# Designing a minibinder against an immunoglobulin V-set domain

The target is an immunoglobulin V-set domain-containing protein from Percomorphaceae.

Target sequence: AEVGAVNMTIPNALIRGAVGGEALLSVRYSSFSLDLPVIKWQLQREKAVTVVQSIGTDIIGTLRPEYQDRILVFENGTLLLHNLRLSDDGTYDVEISITDDIFTGEGSITLTVDGRVRNSSV

Starting binder sequence: KGKTKKEKEEEEKKKRRKKIKIKNILDELEELADELMDEDIDEKEAISAVEQMESEIKELKEVLAQ

Predicted starting complex, target first:
Amino acid sequence: AEVGAVNMTIPNALIRGAVGGEALLSVRYSSFSLDLPVIKWQLQREKAVTVVQSIGTDIIGTLRPEYQDRILVFENGTLLLHNLRLSDDGTYDVEISITDDIFTGEGSITLTVDGRVRNSSV
Amino acid sequence: KGKTKKEKEEEEKKKRRKKIKIKNILDELEELADELMDEDIDEKEAISAVEQMESEIKELKEVLAQ
Repeated sequence: AEVGAVNMTIPNALIRGAVGGEALLSVRYSSFSLDLPVIKWQLQREKAVTVVQSIGTDIIGTLRPEYQDRILVFENGTLLLHNLRLSDDGTYDVEISITDDIFTGEGSITLTVDGRVRNSSV
Repeated sequence: KGKTKKEKEEEEKKKRRKKIKIKNILDELEELADELMDEDIDEKEAISAVEQMESEIKELKEVLAQ
């Protein structure tokens, strides 16, 4: 499409992580526009919970206490979660739009967090 | 005259970004308000939601002052 389209793909929609580890929720998008993307990540629960909103890497508003110091948003929309908790387990929805465009790219990534404690090999 | 085409385009982008920031902060406030209205919410959760709303309102005031 020649007009205002955001094409988004998700290389790996199933991500596994361990408690205390990290998860990279990778996305890719393309657009005719060079404007910064508006990115929104939400965790699916009974009611969706916003994880982060940004323009480019500039976070809009403030992060909820449970996400403070655990979130990094990349320019391409990818979300990095540090110090994983069991409560991070779930399906994350992402929306990416361009500020001068009427189209929105959407995708979902399911994160499974293992509670397994790694044993030292003796 | 006083402004180039490029300068007018940059000013319009800043206005659009400001509107996007305002909208997104208001959306978060609405999400928090819905949480407060949840029948199952306890006192600690309600206070936490209000504290988050205060933080978001502070951010909104800063955006509006730009």

All structures and binding effects here are computed predictions, which only experiments could confirm.

## Contacts around target T50 and T62

What does E to P at binder position 56 do? The predicted effect is strongly negative. E56, in helix 2, hydrogen-bonds to the backbone and side chain of target T62, whereas the proline variant cannot be placed reliably on the target. Proline cannot supply those bonds and probably distorts the helix too.

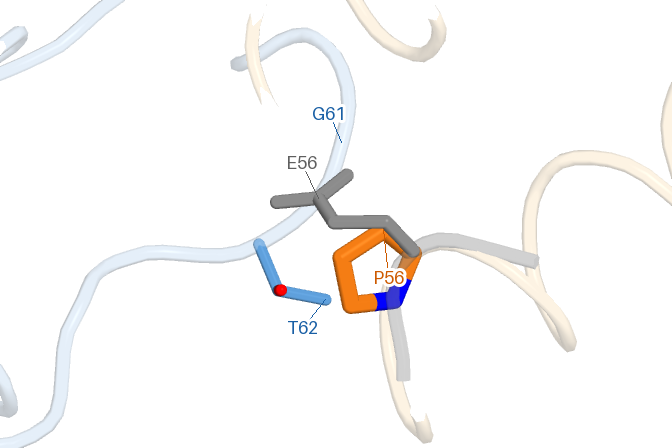
E to P at position 56, overlaid on the earlier pose, with the old side chain gray, the new one orange, and target G61 and T62 blue. These views use one predicted model apiece and draw its polar contacts as dashes; a bond that most other predictions lack is treated as absent in the text.

How does E to W at position 31, in helix 1, fare? It gives a much poorer predicted binder. E31 lies against target V49 and T50, hydrogen-bonds to T50 and forms a salt bridge with target R64. No dependable pose emerges with tryptophan, whose bulky, neutral ring presumably cannot reproduce this polar network.

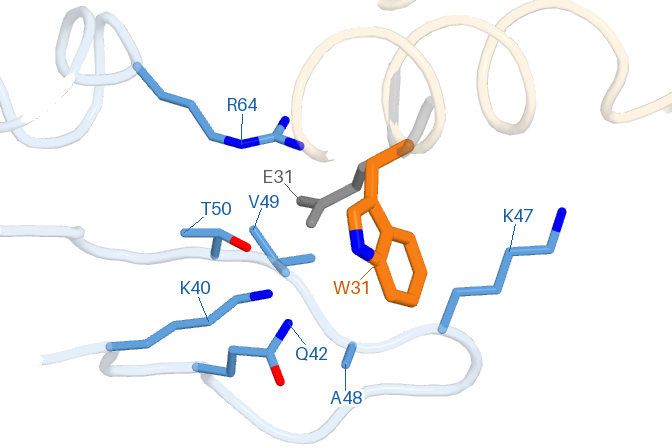
E to W at position 31, overlaid on the earlier pose, near target V49, T50 and R64.

What about I to A at position 20 together with S to A at position 55? The predicted effect is again strongly negative. Binder I20 covers target V38, I55 and T99, while S55 only grazes target T62. The variant has no trustworthy placement. Lost hydrophobic packing is a plausible cause, but the trial does not separate the replacements.

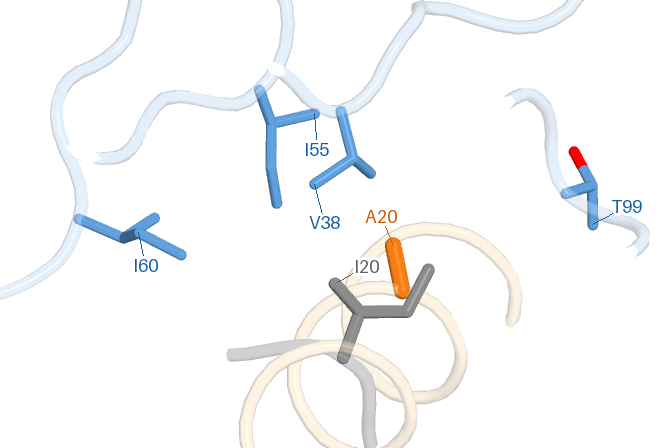
I to A at position 20, with target V38, I55, I60 and T99.

What follows from Q to L at position 52, in helix 2? The result is a poorer predicted binder. Glutamine hydrogen-bonds to target T62 and the L63 backbone and rests against R64. Leucine touches T62 and R64, but its side chain cannot hydrogen-bond. Binder R17, D34 and E56 also lose contacts, so the cost may extend beyond this position.

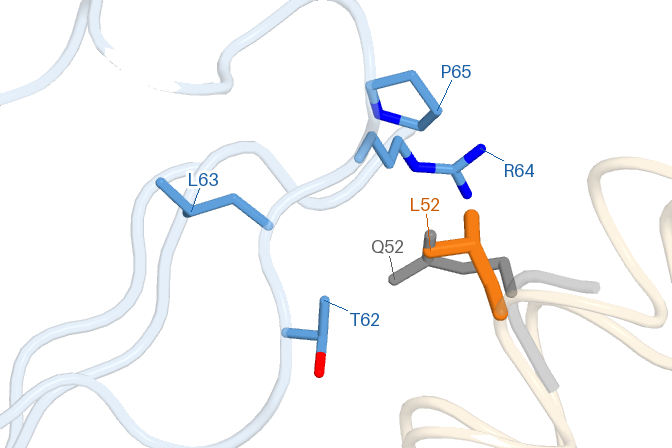
Q to L at position 52, beside target T62, L63, R64 and P65.

How does E to R at position 31 compare with the starting design, still the current lead? Its predicted effect is strongly negative. The glutamate that pairs with target R64 becomes a positive residue, and no reliable complex is modelled. Together with the tryptophan result, this suggests that the site by target T50 and R64 prefers a modestly sized acid.

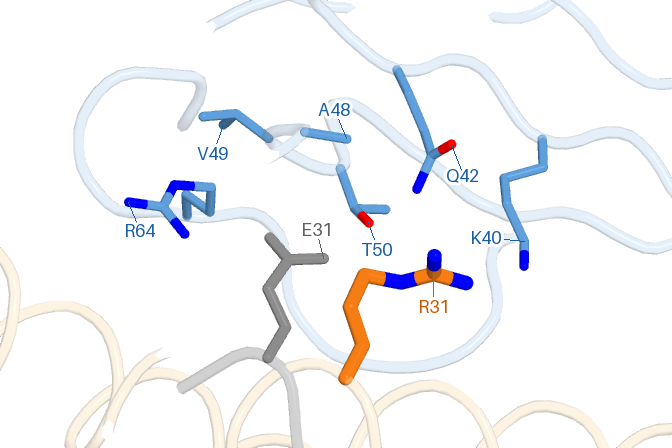
E to R at position 31, with target K40, V49, T50 and R64.

What happens with E to D at position 56? The design becomes a much poorer predicted binder. Aspartate keeps the hydrogen bonds to target T62, and binder E59 gains one to target G61. However, binder E28, D34 and Q52 lose polar links to target R64, K47 and T62, respectively. Reaching T62 with a shorter side chain may shift the whole binder.

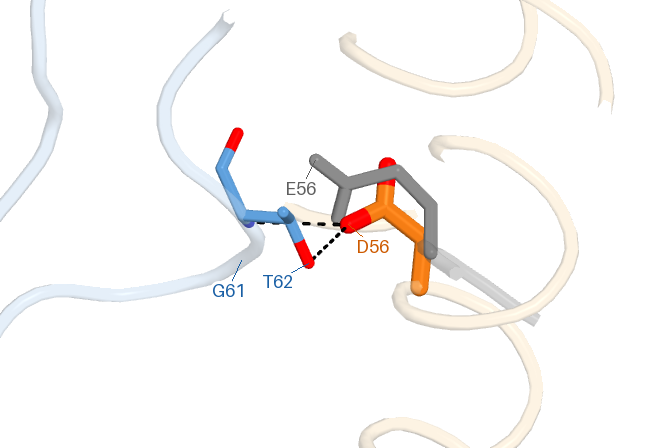
E to D at position 56, next to target G61 and T62.

And S to H at position 55? Here the predicted effect is negative. Histidine presses against target T62, which serine hardly reaches, but binder Q52 and E56 lose hydrogen bonds to T62, as D34 does to target K47. The ring may crowd its polar neighbours.

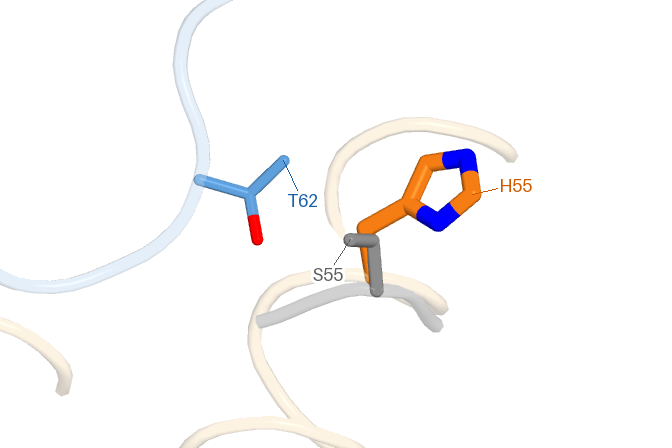
S to H at position 55, with target T62.

## Helix 1 and the target's strands

What does R to Y at position 17 bring? The predicted effect is positive, and this design becomes the current lead. Arginine contacts target I55. Tyrosine keeps that contact, adds packing against target T99 and hydrogen-bonds to the backbone of target L36, although binder I20 slips off I55. A ring tipped with a hydroxyl seems to suit this partly nonpolar patch.

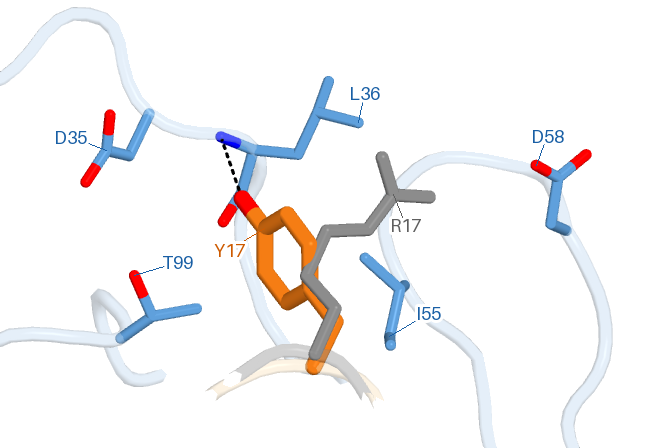
R to Y at position 17, among target L36, I55 and T99.

What comes of Y to G at position 17? It makes a much poorer predicted binder than the current lead. Glycine has no side chain to reach target L36, I55 or T99, and the binder's placement becomes uncertain. Its flexibility may also weaken helix 1.

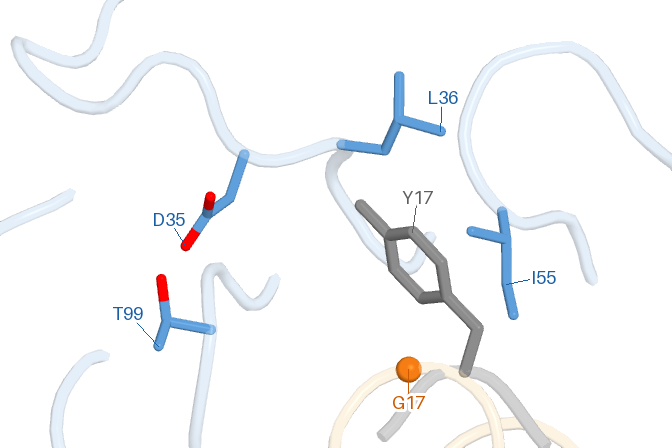
Y to G at position 17, with target D35, L36, I55 and T99.

How do E to Q at position 31 and E to K at position 56 fare together? Their predicted effect is negative. Binder Q31 still hydrogen-bonds to target T50 but lacks the salt bridge to R64, and K56 bonds only to the backbone of target T62. Among other shifts, binder E28 also loses its bridge to R64. Weaker charge pairing could contribute, though neither replacement can be blamed alone.

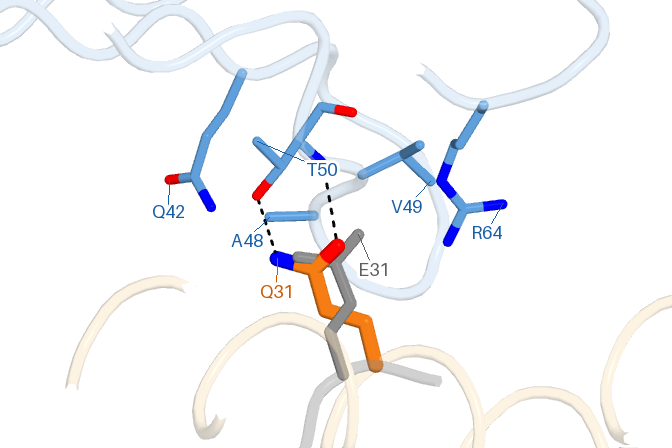
E to Q at position 31, near target V49, T50 and R64.

What is the effect of N to F at position 24? It yields a better predicted binder, which takes over as the current lead. Phenylalanine gives up asparagine's side-chain hydrogen bond to target Q53, keeps the backbone bond and the packing against Q53 and I60, and reaches target V38. Binder D27 gains a salt bridge to target K40, though binder K23 now sits near that like charge and some other contacts lapse. Covering more nonpolar surface probably outweighs the losses.

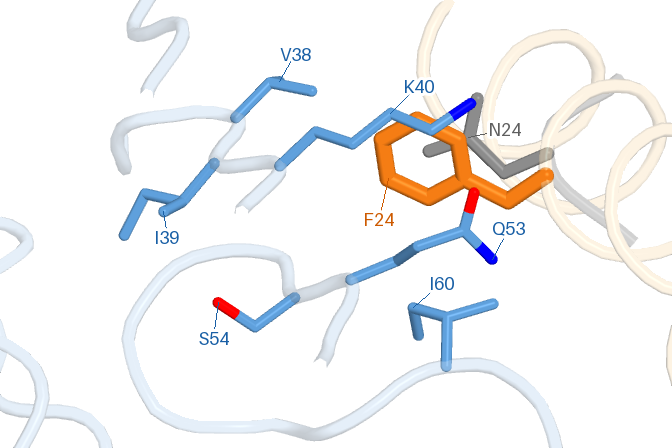
N to F at position 24, with target V38, K40, Q53 and I60.

## Along the target from I55 to P65

Does S to E at position 48, in helix 2, matter? Predicted binding is about unchanged, so the current lead stays. Serine just brushes target P65, and glutamate finds no lasting partner, as might be expected at the rim of the interface.

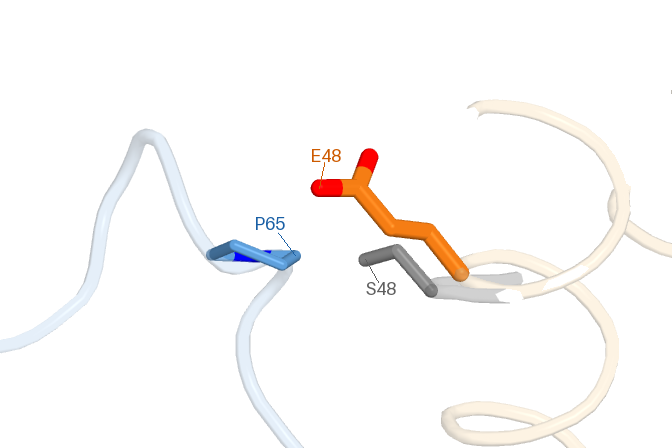
S to E at position 48, beside target P65.

What of I to K at position 20 combined with Q to R at position 52? The predicted effect is roughly neutral, and neither is kept. Binder K20 retains contact with target V38 and adds a salt bridge to D101. Binder R52 adds a hydrogen bond to the side chain of target T62 but brings its positive charge close to R64. Gains and costs may cancel.

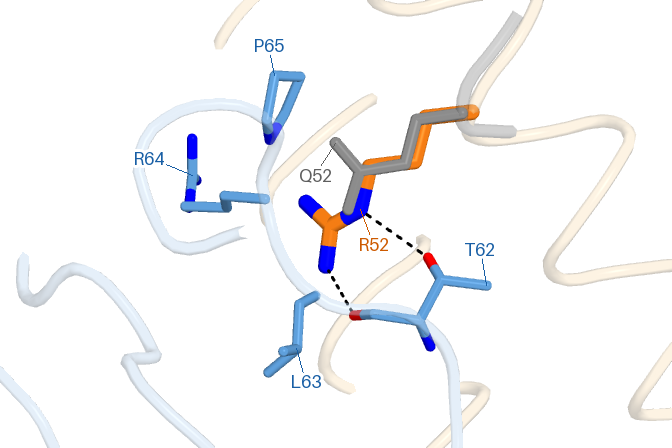
Q to R at position 52, with target T62, L63, R64 and P65.

How does K to R at position 21, in helix 1, turn out? Predicted binding stays level with the current lead. Arginine lies across target I55 and I60 as lysine does, and adds a salt bridge to target D58. That bridge brings no evident benefit, and lysine remains.

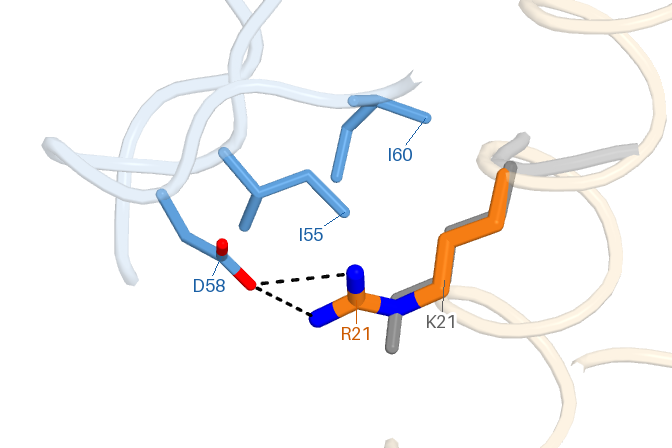
K to R at position 21, near target I55, D58 and I60.

What does K to M at position 21 do? The predicted effect is again neutral, and the replacement is not carried forward. Methionine touches target I60 but no longer I55, while binder R16 gains a salt bridge to target D35. A positive charge at position 21 appears dispensable.

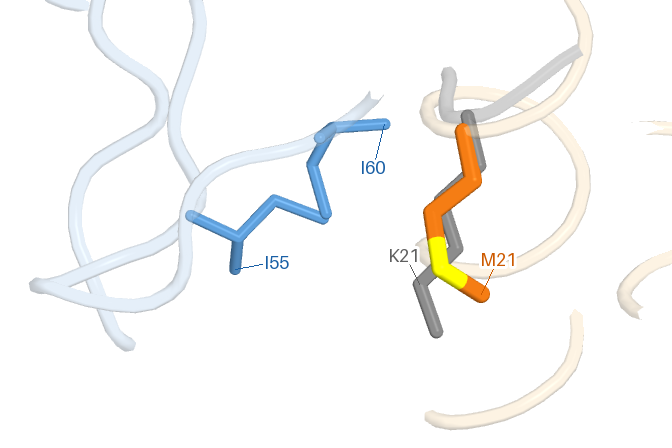
K to M at position 21, with target I55 and I60.

And K to L at position 21? This is a much poorer predicted binder. Leucine meets target I55 and I60 just as lysine does, while the distant binder E56 loses its packing against target G61 and T62. The local contacts do not explain so large a drop.

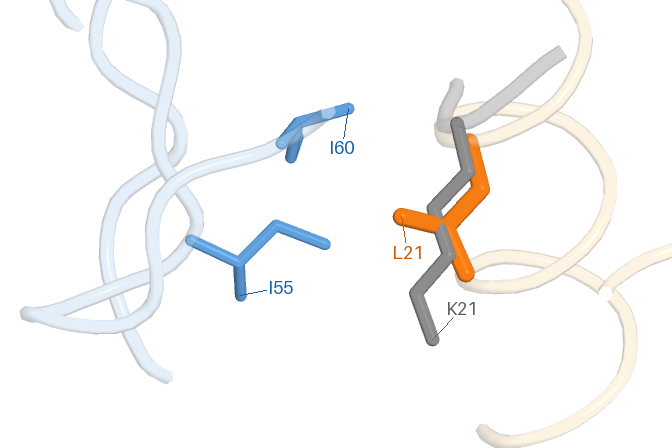
K to L at position 21, with target I55 and I60.

What happens when E to L at position 28 accompanies Q to L at position 52? The predicted effect is positive, and both enter the current lead. Where E28 only skims target T50 and Q53, L28 settles against them and G61. Binder L52 gives up glutamine's contacts with target T62 and lies against R64 and P65, while I20 gains packing against target I55 and T99. Since L52 alone is unfavorable in the starting design, L28 may drive the gain, but it is never tested alone and the background has changed.

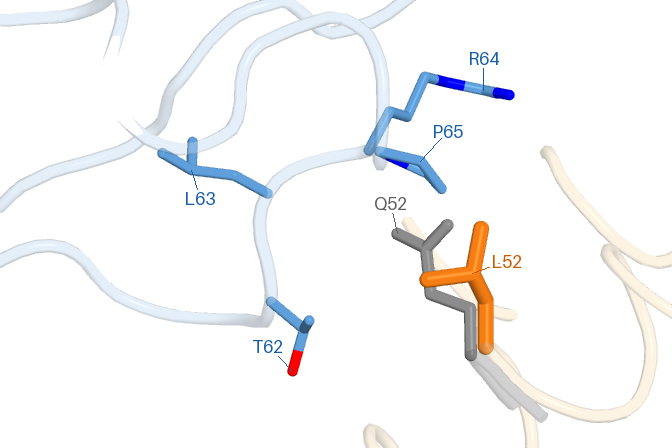
Q to L at position 52, with target T62, L63, R64 and P65.

How does K to A at position 21 compare? Predicted binding is about the same, so lysine stays. Alanine keeps contact with target I60 but not I55, and binder R16, Y17 and I20 lose contacts with target T99. A long side chain seems unnecessary here.

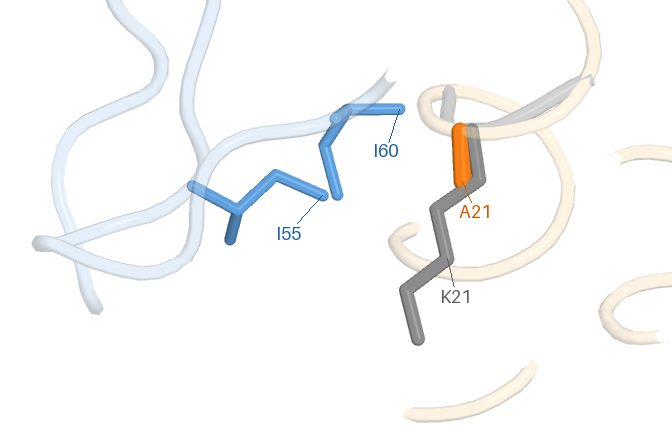
K to A at position 21, beside target I55 and I60.

What results from F to Y at position 24? The predicted effect is negative. Tyrosine makes the same contacts with target V38, K40, Q53 and I60, but binder I20 parts from target I55, and L28 from target G61. Accommodating the hydroxyl may nudge helix 1.

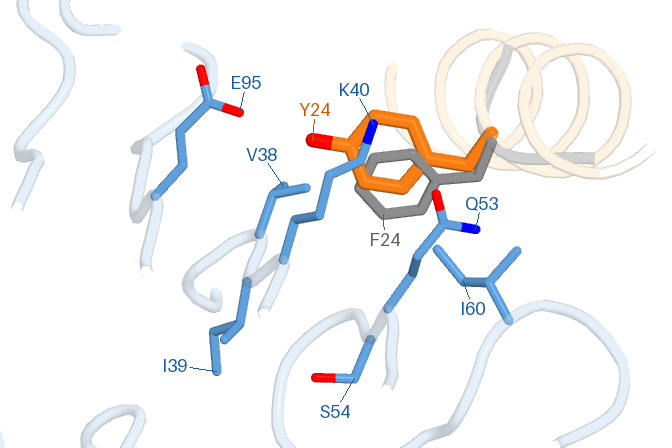
F to Y at position 24, among target V38, K40, Q53 and I60.

## The interface as a whole

The best design carries R to Y at position 17, N to F at position 24, E to L at position 28 and Q to L at position 52. It is a far better predicted binder than the start, with a confidently modelled interface.

Final sequence: KGKTKKEKEEEEKKKRYKKIKIKFILDLLEELADELMDEDIDEKEAISAVELMESEIKELKEVLAQ

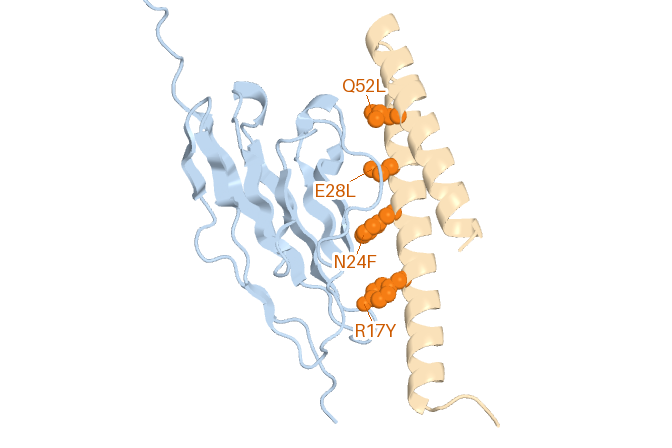
The final complex, with the target pale blue, the binder pale orange and the side chains that differ from the start as orange spheres.

The predictions favor a largely nonpolar face on binder helix 1: tyrosine at 17 to reach target L36, I55 and T99, isoleucine at 20 over V38, and phenylalanine at 24 against V38, Q53 and I60. Leucines at 28 and 52 are favored as a pair. Beside this packing, the predictions favor glutamate at 31 for target T50 and R64, and glutamate at 56 for target T62.

Binder positions 21 and 48 appear more tolerant, except for leucine at 21. The predictions argue against glycine at 17, tyrosine in place of phenylalanine at 24, tryptophan or arginine at 31, histidine at 55, and proline or aspartate at 56. They also disfavor alanines at 20 and 55 together, and glutamine at 31 combined with lysine at 56.